Questions and answers on antibody mutations against a phage tail assembly protein

The target is a phage tail assembly protein from an unclassified Amycolatopsis; the sequence below may be only one domain of it.

Target sequence: MAAVAEHPVLRTEYPFALPRGYVDEQGKLHRDGLLRLATAKDELVAQAEPLVRQNPAYLSVYLIMQTVTRLGALPGVDRFVVEHLFASDLAFLQDLYRRVNQQGHTEAEVACPECGHQFLVDVAGAAPS

The site combines helices, short strands and a loop running from Ala73 to Asp78. Greasy residues such as Val45, Met65 and Phe80 lie among charged ones: Glu25, Glu49 and Glu83 are negative, Arg36 and Arg79 positive.

The binder is an antibody Fv with a heavy chain (HC) and a light chain (LC), each numbered straight along its sequence.

Starting binder: VH: QVQLLESGAELARPGASVKLSCKASGYTFTRSDMQWVRQRPGQGLEWIGAIDPESGDTRYSQKFKGKATLTADTSSSTASMQLSSLASEDSAVYYCARDVHFKMYWGQGTSVTVSS VL: DIQMTQSPSSLSASLGGKVTITCKANQDIYNKLAWYQHKPGKGPRLLIYYADRLESGISSRFSGSGSGRDYSFSISNLEPEDAATYYCLQLTLLSSTFGGGTKLEIK

In silico complex, binder last:
């Protein structure tokens, strides 16, 4: 798929794979998902939540539940699902949200610790395309 | 088997209050929000509100703020809705529904009749 | 304020036929929409969730489609038991909104 590389088209959804995954009530693991671009309305709605006003830490919870459009076979990602993610999975999604909405991609520039050579890696963890 | 056992039909006078209950079984009560919906005679479905049984947090439709009060008792796995200041317009069938990540699984409904 | 406009409000169809019901939202709802069947004396029954996913145990005669603001629901090979009122339901962070409903009669 060359269109993104040569003449970028606005990508509105980004695939990801959670580091650990969400385990549902039946014991099934859900790891692969999609995150959509947030809009200004998403930010305004989440900021207006009484729980967010009482505890600002919930802002990212609400933004994640609004913008994660798929996680495994779950019918949707509500507050319960986000609150019960493993801590590493929540941190992963918070970072992904920031990268997607601020930078428009999921790549990070890294340096080889031995030689200093810089190269790009995809931090979303999604299956190869 | 997942079941929502709703309290029986209510007959009330205008100005009174009623409390409807919804006892859950067959799933972990604290893992799902409980939603409340009504249907007036000849009308469609109206969302009333929801409660998170783990935290006690509630959300209400603007129309039902001050009318409905949602509570949950985790020791008995029972969600309740109190309707206050009843008027004839509150005559309806009221449903509780288990919300599994935006999929709602409904009880059979409880009829409330408000008459003088 | 998300509003759901469901059409038609009622329809009549023949056994073995096909019907299509639509719901339109006043803003994007990102496929967070479900379809329910409601018969008198019973609670609504979930048929389709996330716009186009068939609930477990529901006949493949029921289907859903759509994206953005425009969603459709269809029943093929109509059976007498399909006579019911059908609702779309949109679920959001703050609230939920039902469409006005569609009463289906089988003649």
């Amino acid at each position: 798929m060359a269109a993104v590389a040569e003449h970028p088209v606005l990508r509105t959804e980004y695939p990801f794979a959670l580091p650990r995954g969400y385990v549902d009530e039946q014991g099934k693991l859900h790891r692969d998902g999609l995150l959509r671009l947030a809009t200004a309305k998403d930010e305004l709605v989440a900021q207006a939540e009484p729980l967010v006003r009482q505890n600002p830490a919930y802002l990212s919870v609400y933004l994640i539940m609004q913008t994660v459009t798929r996680l495994g076979a779950l019918p949707g990602v509500d507050r319960f699902v986000v609150e019960h993610l493993f801590a590493s999975d929540l941190a992963f999604l918070q970072d992904l949200y920031r990268r997607v909405n601020q930078q428009g991609h999921t790549e990070a520039e890294v340096a080889c610790p031995e030689c200093g050579h810089q190269f790009l890696v995809d931090v979303a963890g999604a299956a190869p395309s | 088997q997942v079941q929502l056992l709703e309290s029986g039909a209510e007959l009330a006078r205008p100005g009174a209050s009623v409390k409807l209950s919804c006892k859950a079984s067959g799933y972990t009560f604290t893992r799902s929000d409980m939603q409340w919906v009504r249907q007036r005679p000849g009308q469609g479905l109206e969302w009333i509100g929801a409660i998170d049984p783990e935290s006690g947090d509630t959300r209400y439709s603007q129309k039902f703020k001050g009318k409905a009060t949602l509570t949950a008792d985790t020791s008995s796995s029972t969600a309740s809705m109190q309707l206050s200041s009843l008027a004839s317009e509150d005559s309806a069938v009221y449903y509780c529904a288990r919300d599994v990540h935006f999929k709602m699984y409904w009880g059979q409904g409880t009829s409330v009749t408000v008459s003088s | 304020d998300i509003q759901m406009t469901q059409s038609p409000s009622s329809l009549s169809a023949s056994l073995g036929g096909k019907v299509t019901i639509t719901c339109k939202a006043n803003q994007d709802i990102y496929n967070k929409l479900a379809w329910y069947q409601h018969k008198p004396g019973k609670g609504p029954r979930l048929l389709i969730y996330y716009a186009d996913r068939l609930e477990s145990g529901i006949s493949s005669r029921f289907s859903g489609s759509g994206s953005g603001r425009d969603y459709s629901f269809s029943i093929s090979n109509l059976e007498p038991e399909d006579a019911a009122t059908y609702y779309c339901l949109q679920l959001t962070l703050l609230s939920s909104t039902f469409g006005g409903g569609t009463k289906l009669e089988i003649k």

At the start, HC Asp52 and Asp57 pair with target Arg79, HC CDR-H3 lies against the 73–78 loop, and LC Leu93 sits among target Tyr62, Met65 and Gln66. Every structure and every binding result here is a computer prediction; none has been measured in a laboratory.

Take HC mutation H101N, in CDR-H3. His101 packs against target Pro75, Gly76, Asp78 and Val81, and hydrogen-bonds to Gly76 and Asp78. Does H101N weaken binding?

Yes, it is predicted to. Asn101 keeps only packing against Asp78, and the whole modelled pose shifts, losing the HC Asp57–Arg79 salt bridge among other contacts. Asparagine is smaller than histidine and has no ring, so it probably fills this spot less well. The starting binder remains the best design so far.

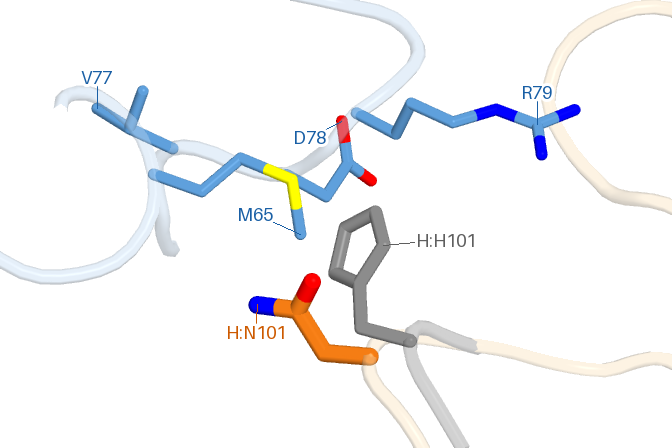
HC H101N, with the old binder laid onto the new pose: old side chain gray, new one orange, and target Met65, Val77, Asp78 and Arg79 blue. Dashes in these pictures mark polar contacts in a single prediction; the discussion ignores those that don't recur across predictions.

Now change two LC residues together, Y49D/L93R. Tyr49, a framework residue, rests on target Pro75; Leu93, in CDR-L3, packs against Tyr62, Met65 and Gln66. Is this variant a stronger or weaker binder than the best design so far?

Far weaker, by prediction. The model cannot place this variant reliably, so its new contacts cannot be read. Charged side chains probably suit these packing spots poorly, but the pair does not show which mutation does the harm. The best design so far stays unchanged.

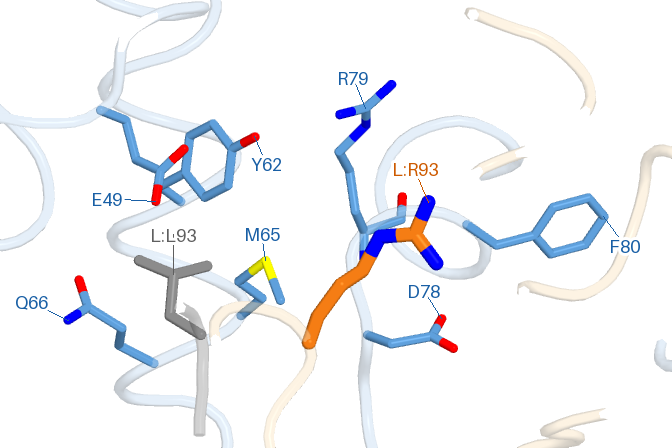
LC L93R, with the variant laid onto the earlier design's pose, near target Glu49, Tyr62, Met65, Gln66, Asp78, Arg79 and Phe80.

LC mutation Y50H is in CDR-L2, where the Tyr50 side chain hydrogen-bonds to the backbone of target Thr69. With respect to the target, does the Y50H variant bind more tightly than the best design so far?

Yes, it is predicted to bind more tightly. Yet His50 makes only light contact with Thr69 and Pro75, and the hydrogen bond is gone, so the contacts do not explain the gain. This variant becomes the best design so far.

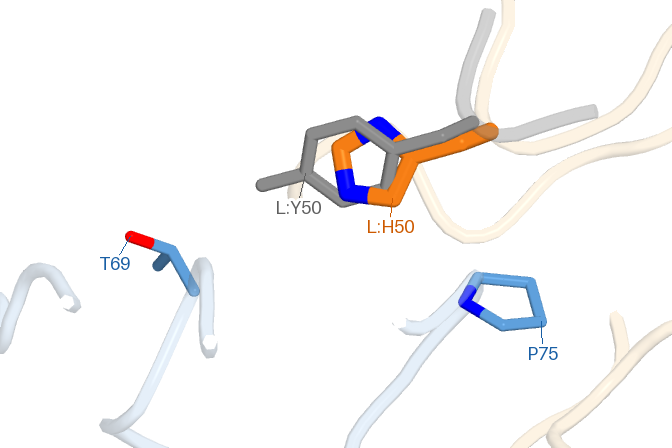
LC Y50H beside target Thr69 and Pro75.

Stay at that position and try LC H50F, which swaps the lightly touching histidine for a greasy ring. After H50F, does the binder bind the target more or less avidly?

Much less avidly, the prediction says. Phe50 actually packs more firmly against Thr69, so extra contact does not help here. Phenylalanine lacks the polar group that both tyrosine and histidine carry, which may be what this spot misses. His50 is kept.

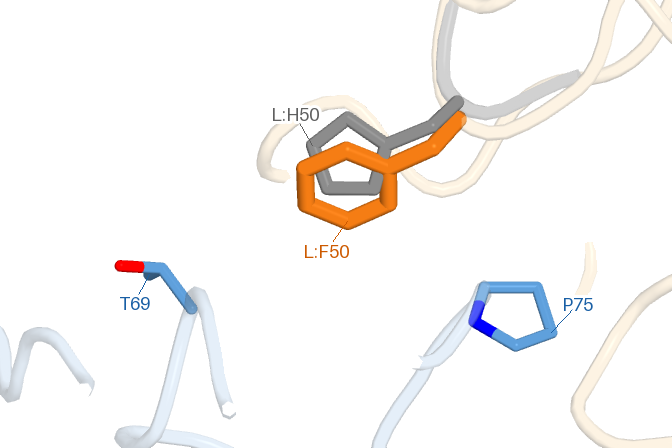
LC H50F beside target Thr69 and Pro75.

Next come two CDR-H3 mutations together, HC H101N/K103V. His101 packs against Pro75, Gly76, Asp78 and Val81, and its side chain hydrogen-bonds to Asp78; Lys103 lies against Pro75. Does H101N/K103V give better affinity for the target than the best design so far has?

No, the predicted affinity is poorer. The pose shifts again. Asn101 has backbone hydrogen bonds to Gly76 and Asp78 but no longer reaches Val81, while Val103 still touches Pro75. The smaller Asn101 may again fill its place less well, though the pair leaves the effect of K103V unknown. The design with LC His50 still leads.

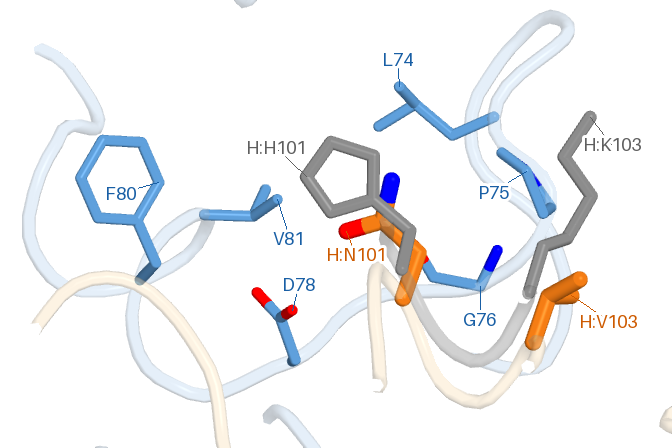
HC H101N/K103V near target Leu74, Pro75, Gly76, Asp78, Phe80 and Val81.

HC mutation Y27M is in CDR-H1, at the edge of the interface, where Tyr27 only grazes target Glu25. Does Y27M weaken binding?

Yes, and by a large margin in the prediction. Met27 grazes Glu25 just as Tyr27 did. Nearby, HC Arg31 leaves Glu25 and forms a salt bridge with Asp78. Nothing in these contacts accounts for so large a loss. The best design so far keeps Tyr27.

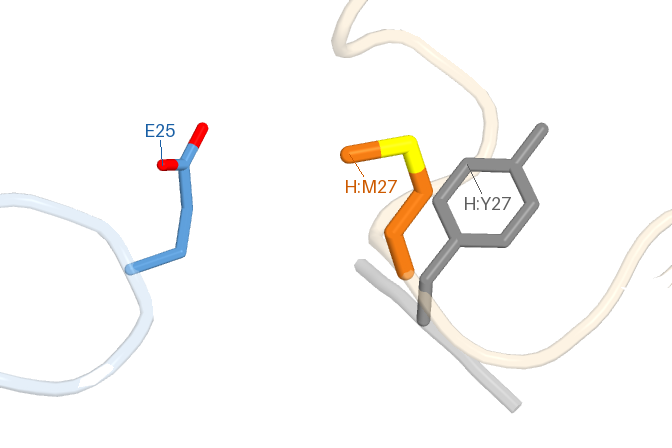
HC Y27M beside target Glu25.

HC mutation D52G removes a CDR-H2 side chain that forms a salt bridge with target Arg79 but also sits near the negatively charged Glu83. Is the D52G variant a stronger or weaker binder than the best design so far?

Weaker, by prediction. Gly52 has no lasting contact with the target, and the HC Arg98–Glu25 salt bridge disappears too. Losing the attraction to Arg79 probably costs more than is gained by easing the repulsion from Glu83. Asp52 stays in the best design so far.

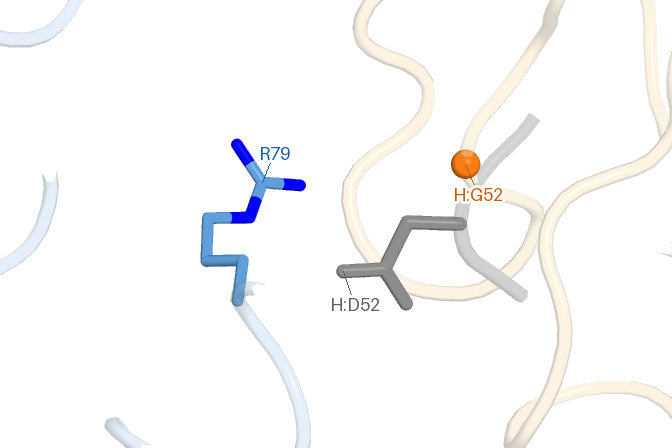
HC D52G beside target Arg79.

LC mutation K32V is in CDR-L1, where the Lys32 side chain hydrogen-bonds to the backbone of target Met65. With respect to the target, does the K32V variant bind more tightly than the best design so far?

No; predicted binding is far weaker. Val32 has no steady contact, and new hydrogen bonds from HC His101 and LC His50 do not make up for it. Valine's side chain cannot form hydrogen bonds, which is a likely reason. Lys32 is retained.

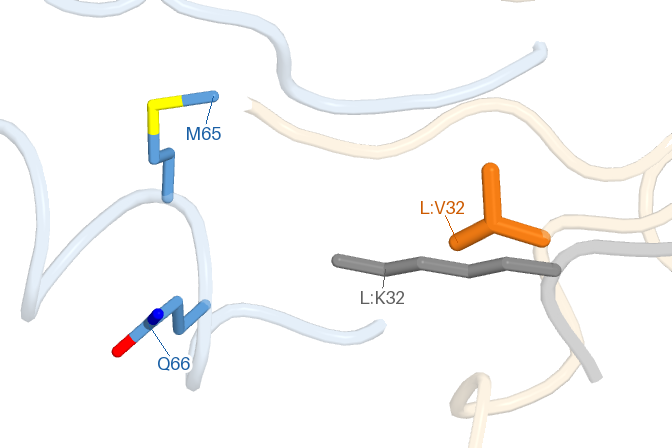
LC K32V beside target Met65 and Gln66.

Two mutations on different chains come next: HC S55Y in CDR-H2 and LC L94P in CDR-L3. In the current best, Ser55 lightly meets target Arg79 and Leu94 packs against Glu49. After S55Y/L94P, does the binder bind the target more or less avidly?

More avidly, it is predicted. Tyr55 hydrogen-bonds to Tyr58, while Pro94 only skims Val45 and Glu49. The larger, polar Tyr55 may help, but the two mutations came together, so neither can claim the gain. Both are carried forward in the new best design so far.

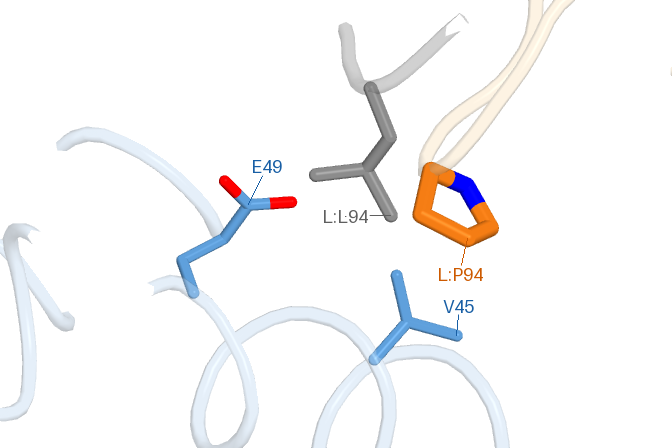
LC L94P beside target Val45 and Glu49.

HC mutation R31I is in CDR-H1. Arg31 forms a salt bridge with target Glu25 and packs against both Glu25 and Phe80. Does R31I give better affinity for the target than the best design so far has?

No, poorer affinity is predicted. Ile31 still packs against Phe80 but loses Glu25. An uncharged side chain cannot pair with that glutamate, which probably explains the loss. The best design so far keeps Arg31.

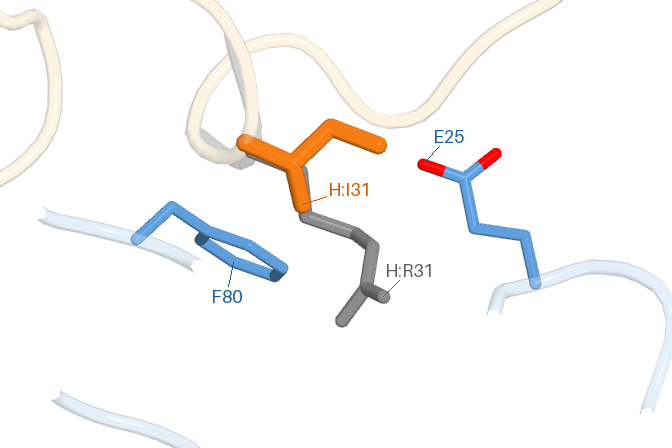
HC R31I beside target Glu25 and Phe80.

LC mutation Y49I returns to the framework tyrosine resting on target Pro75, this time with a greasy replacement. Does Y49I weaken binding?

Yes, predicted binding is weaker. Ile49 still packs against Pro75, and HC Tyr55 and His101 even gain contacts elsewhere. Isoleucine has no aromatic ring, and a ring may simply suit this proline better. Tyr49 stays.

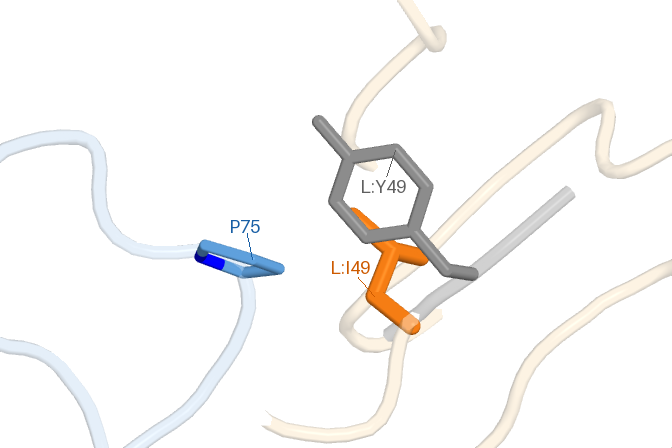
LC Y49I beside target Pro75.

Now pair HC F102L with LC P94L. Phe102, in CDR-H3, packs against target Gly76, Val77 and Asp78; Pro94 lightly touches Val45 and Glu49. Is the F102L/P94L variant a stronger or weaker binder than the best design so far?

Far weaker, in the prediction. Leu102 reaches only Gly76, although Leu94 packs against Val45. The smaller, ringless Leu102 may cover the loop less well, but the pair does not separate the two effects. Neither mutation is adopted.

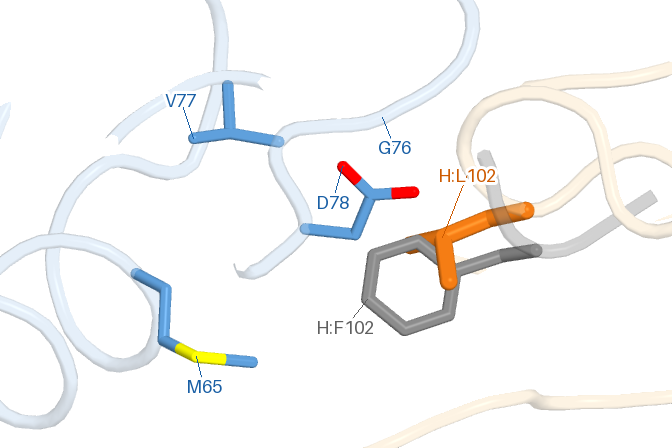
HC F102L near target Met65, Gly76, Val77 and Asp78.

HC mutation R59A trims a CDR-H2 side chain that only just meets target Glu49. With respect to the target, does the R59A variant bind more tightly than the best design so far?

No; binding is predicted to be weaker. Ala59 makes no steady contact. Arginine's positive charge may favor the negative Glu49 even at a light touch, and alanine has no charge to offer. Arg59 remains.

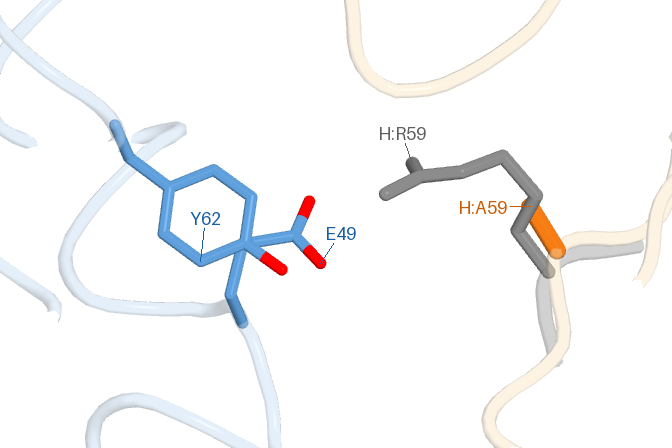
HC R59A near target Glu49 and Tyr62.

LC mutation Y30F removes just the hydroxyl from Tyr30, a CDR-L1 residue that packs against target Arg36. After Y30F, does the binder bind the target more or less avidly?

Apparently neither; predicted binding is about the same. Phe30 also packs against Arg36, so the ring probably matters more here than the hydroxyl. With no clear gain, the best design so far keeps Tyr30.

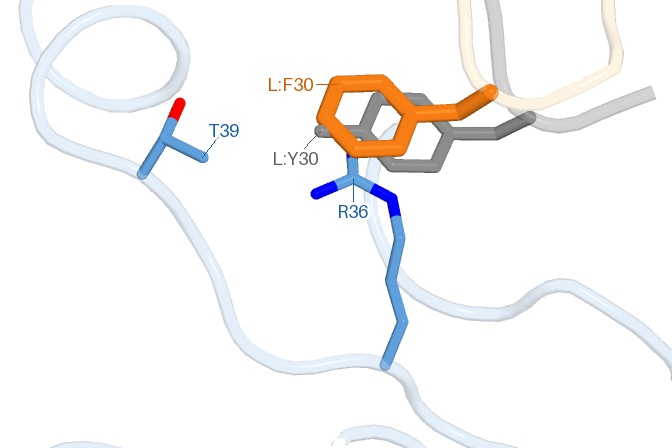
LC Y30F near target Arg36 and Thr39.

Try HC H101N once more, now in the improved binder. Here His101 packs against target Pro75, Asp78 and Val81, with hydrogen bonds to Asp78 from both backbone and side chain. Does H101N give better affinity for the target than the best design so far has?

No, the predicted affinity is poorer. Asn101 keeps both hydrogen bonds to Asp78 and adds one to the backbone of Gly76, but it packs only against Pro75. The smaller side chain's lost packing is the likelier cause. His101 stays.

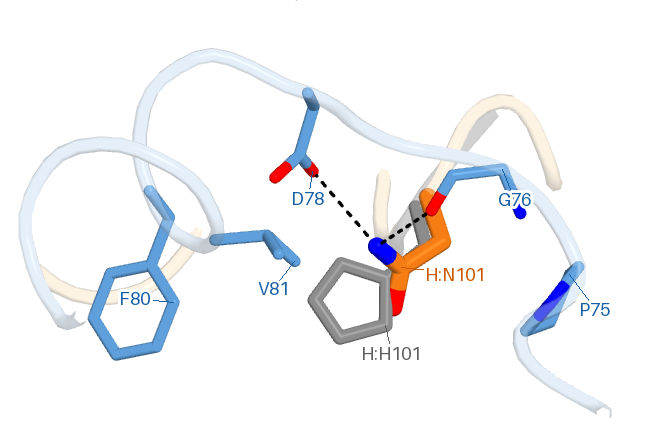
HC H101N near target Pro75, Gly76, Asp78, Phe80 and Val81.

Combine HC R31K with HC F102L. Arg31 packs against target Glu25 and Phe80 and forms a salt bridge with Glu25; Phe102 packs against Gly76, Val77 and Asp78. Does R31K/F102L weaken binding?

Yes, it is predicted to. Lys31 keeps Phe80 but not Glu25, and Leu102 keeps only Gly76. Both replacements lose packing, which may matter, but their separate shares are unknown. The best design so far is unchanged.

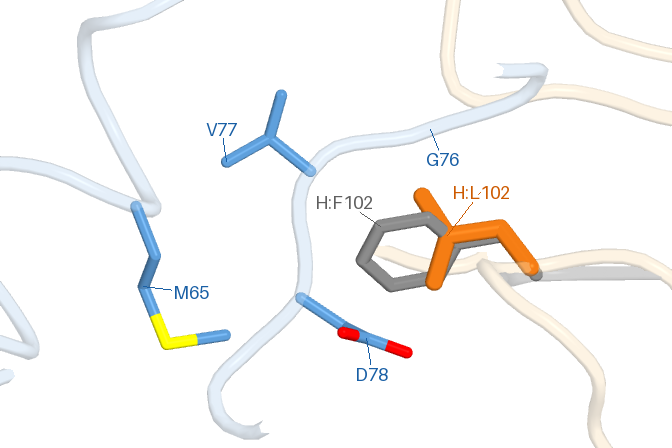
HC F102L near target Met65, Gly76, Val77 and Asp78.

The overall best is therefore the design carrying LC Y50H, HC S55Y and LC L94P, predicted to bind far better than the starting binder.

Final binder: VH: QVQLLESGAELARPGASVKLSCKASGYTFTRSDMQWVRQRPGQGLEWIGAIDPEYGDTRYSQKFKGKATLTADTSSSTASMQLSSLASEDSAVYYCARDVHFKMYWGQGTSVTVSS VL: DIQMTQSPSSLSASLGGKVTITCKANQDIYNKLAWYQHKPGKGPRLLIYHADRLESGISSRFSGSGSGRDYSFSISNLEPEDAATYYCLQLTLPSSTFGGGTKLEIK

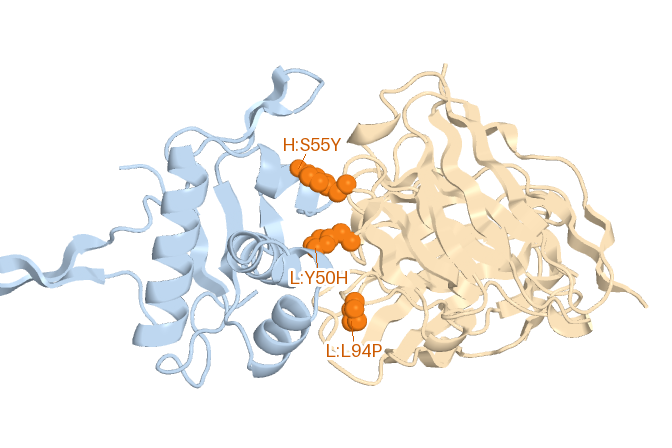
The whole final complex, target pale blue and binder pale orange, with the side chains that differ from the start as orange spheres.

What does this target want from a binder? On the heavy chain, the predictions favor negative charge facing Arg79: Asp52 is supported by its own test, while Asp57 makes the same pairing untested. They favor arginine at 31, where it meets both Glu25 and Phe80, and at 59, near Glu49. His101 is preferred to the smaller asparagine against the 73–78 loop. Phe102 looks valuable there too, though leucine was tried only alongside other mutations. Tyr27 should stay, for reasons the contacts do not show.

On the light chain, the predictions favor a hydrogen-bonding side chain such as Lys32 near the backbone of Met65, an aromatic ring at 30 beside Arg36, and tyrosine at 49 on Pro75. Position 50 favors histidine over tyrosine, and disfavors phenylalanine. Leu93 fits its pocket of Tyr62, Met65 and Gln66, although the only evidence against a charge there comes from a double mutation. Tyr55 and Pro94 are best kept together, since their gain was never divided.

Avoid, then, removing charges that face an opposite charge, shrinking the side chains that cover the loop, and assuming that more contact always means tighter predicted binding.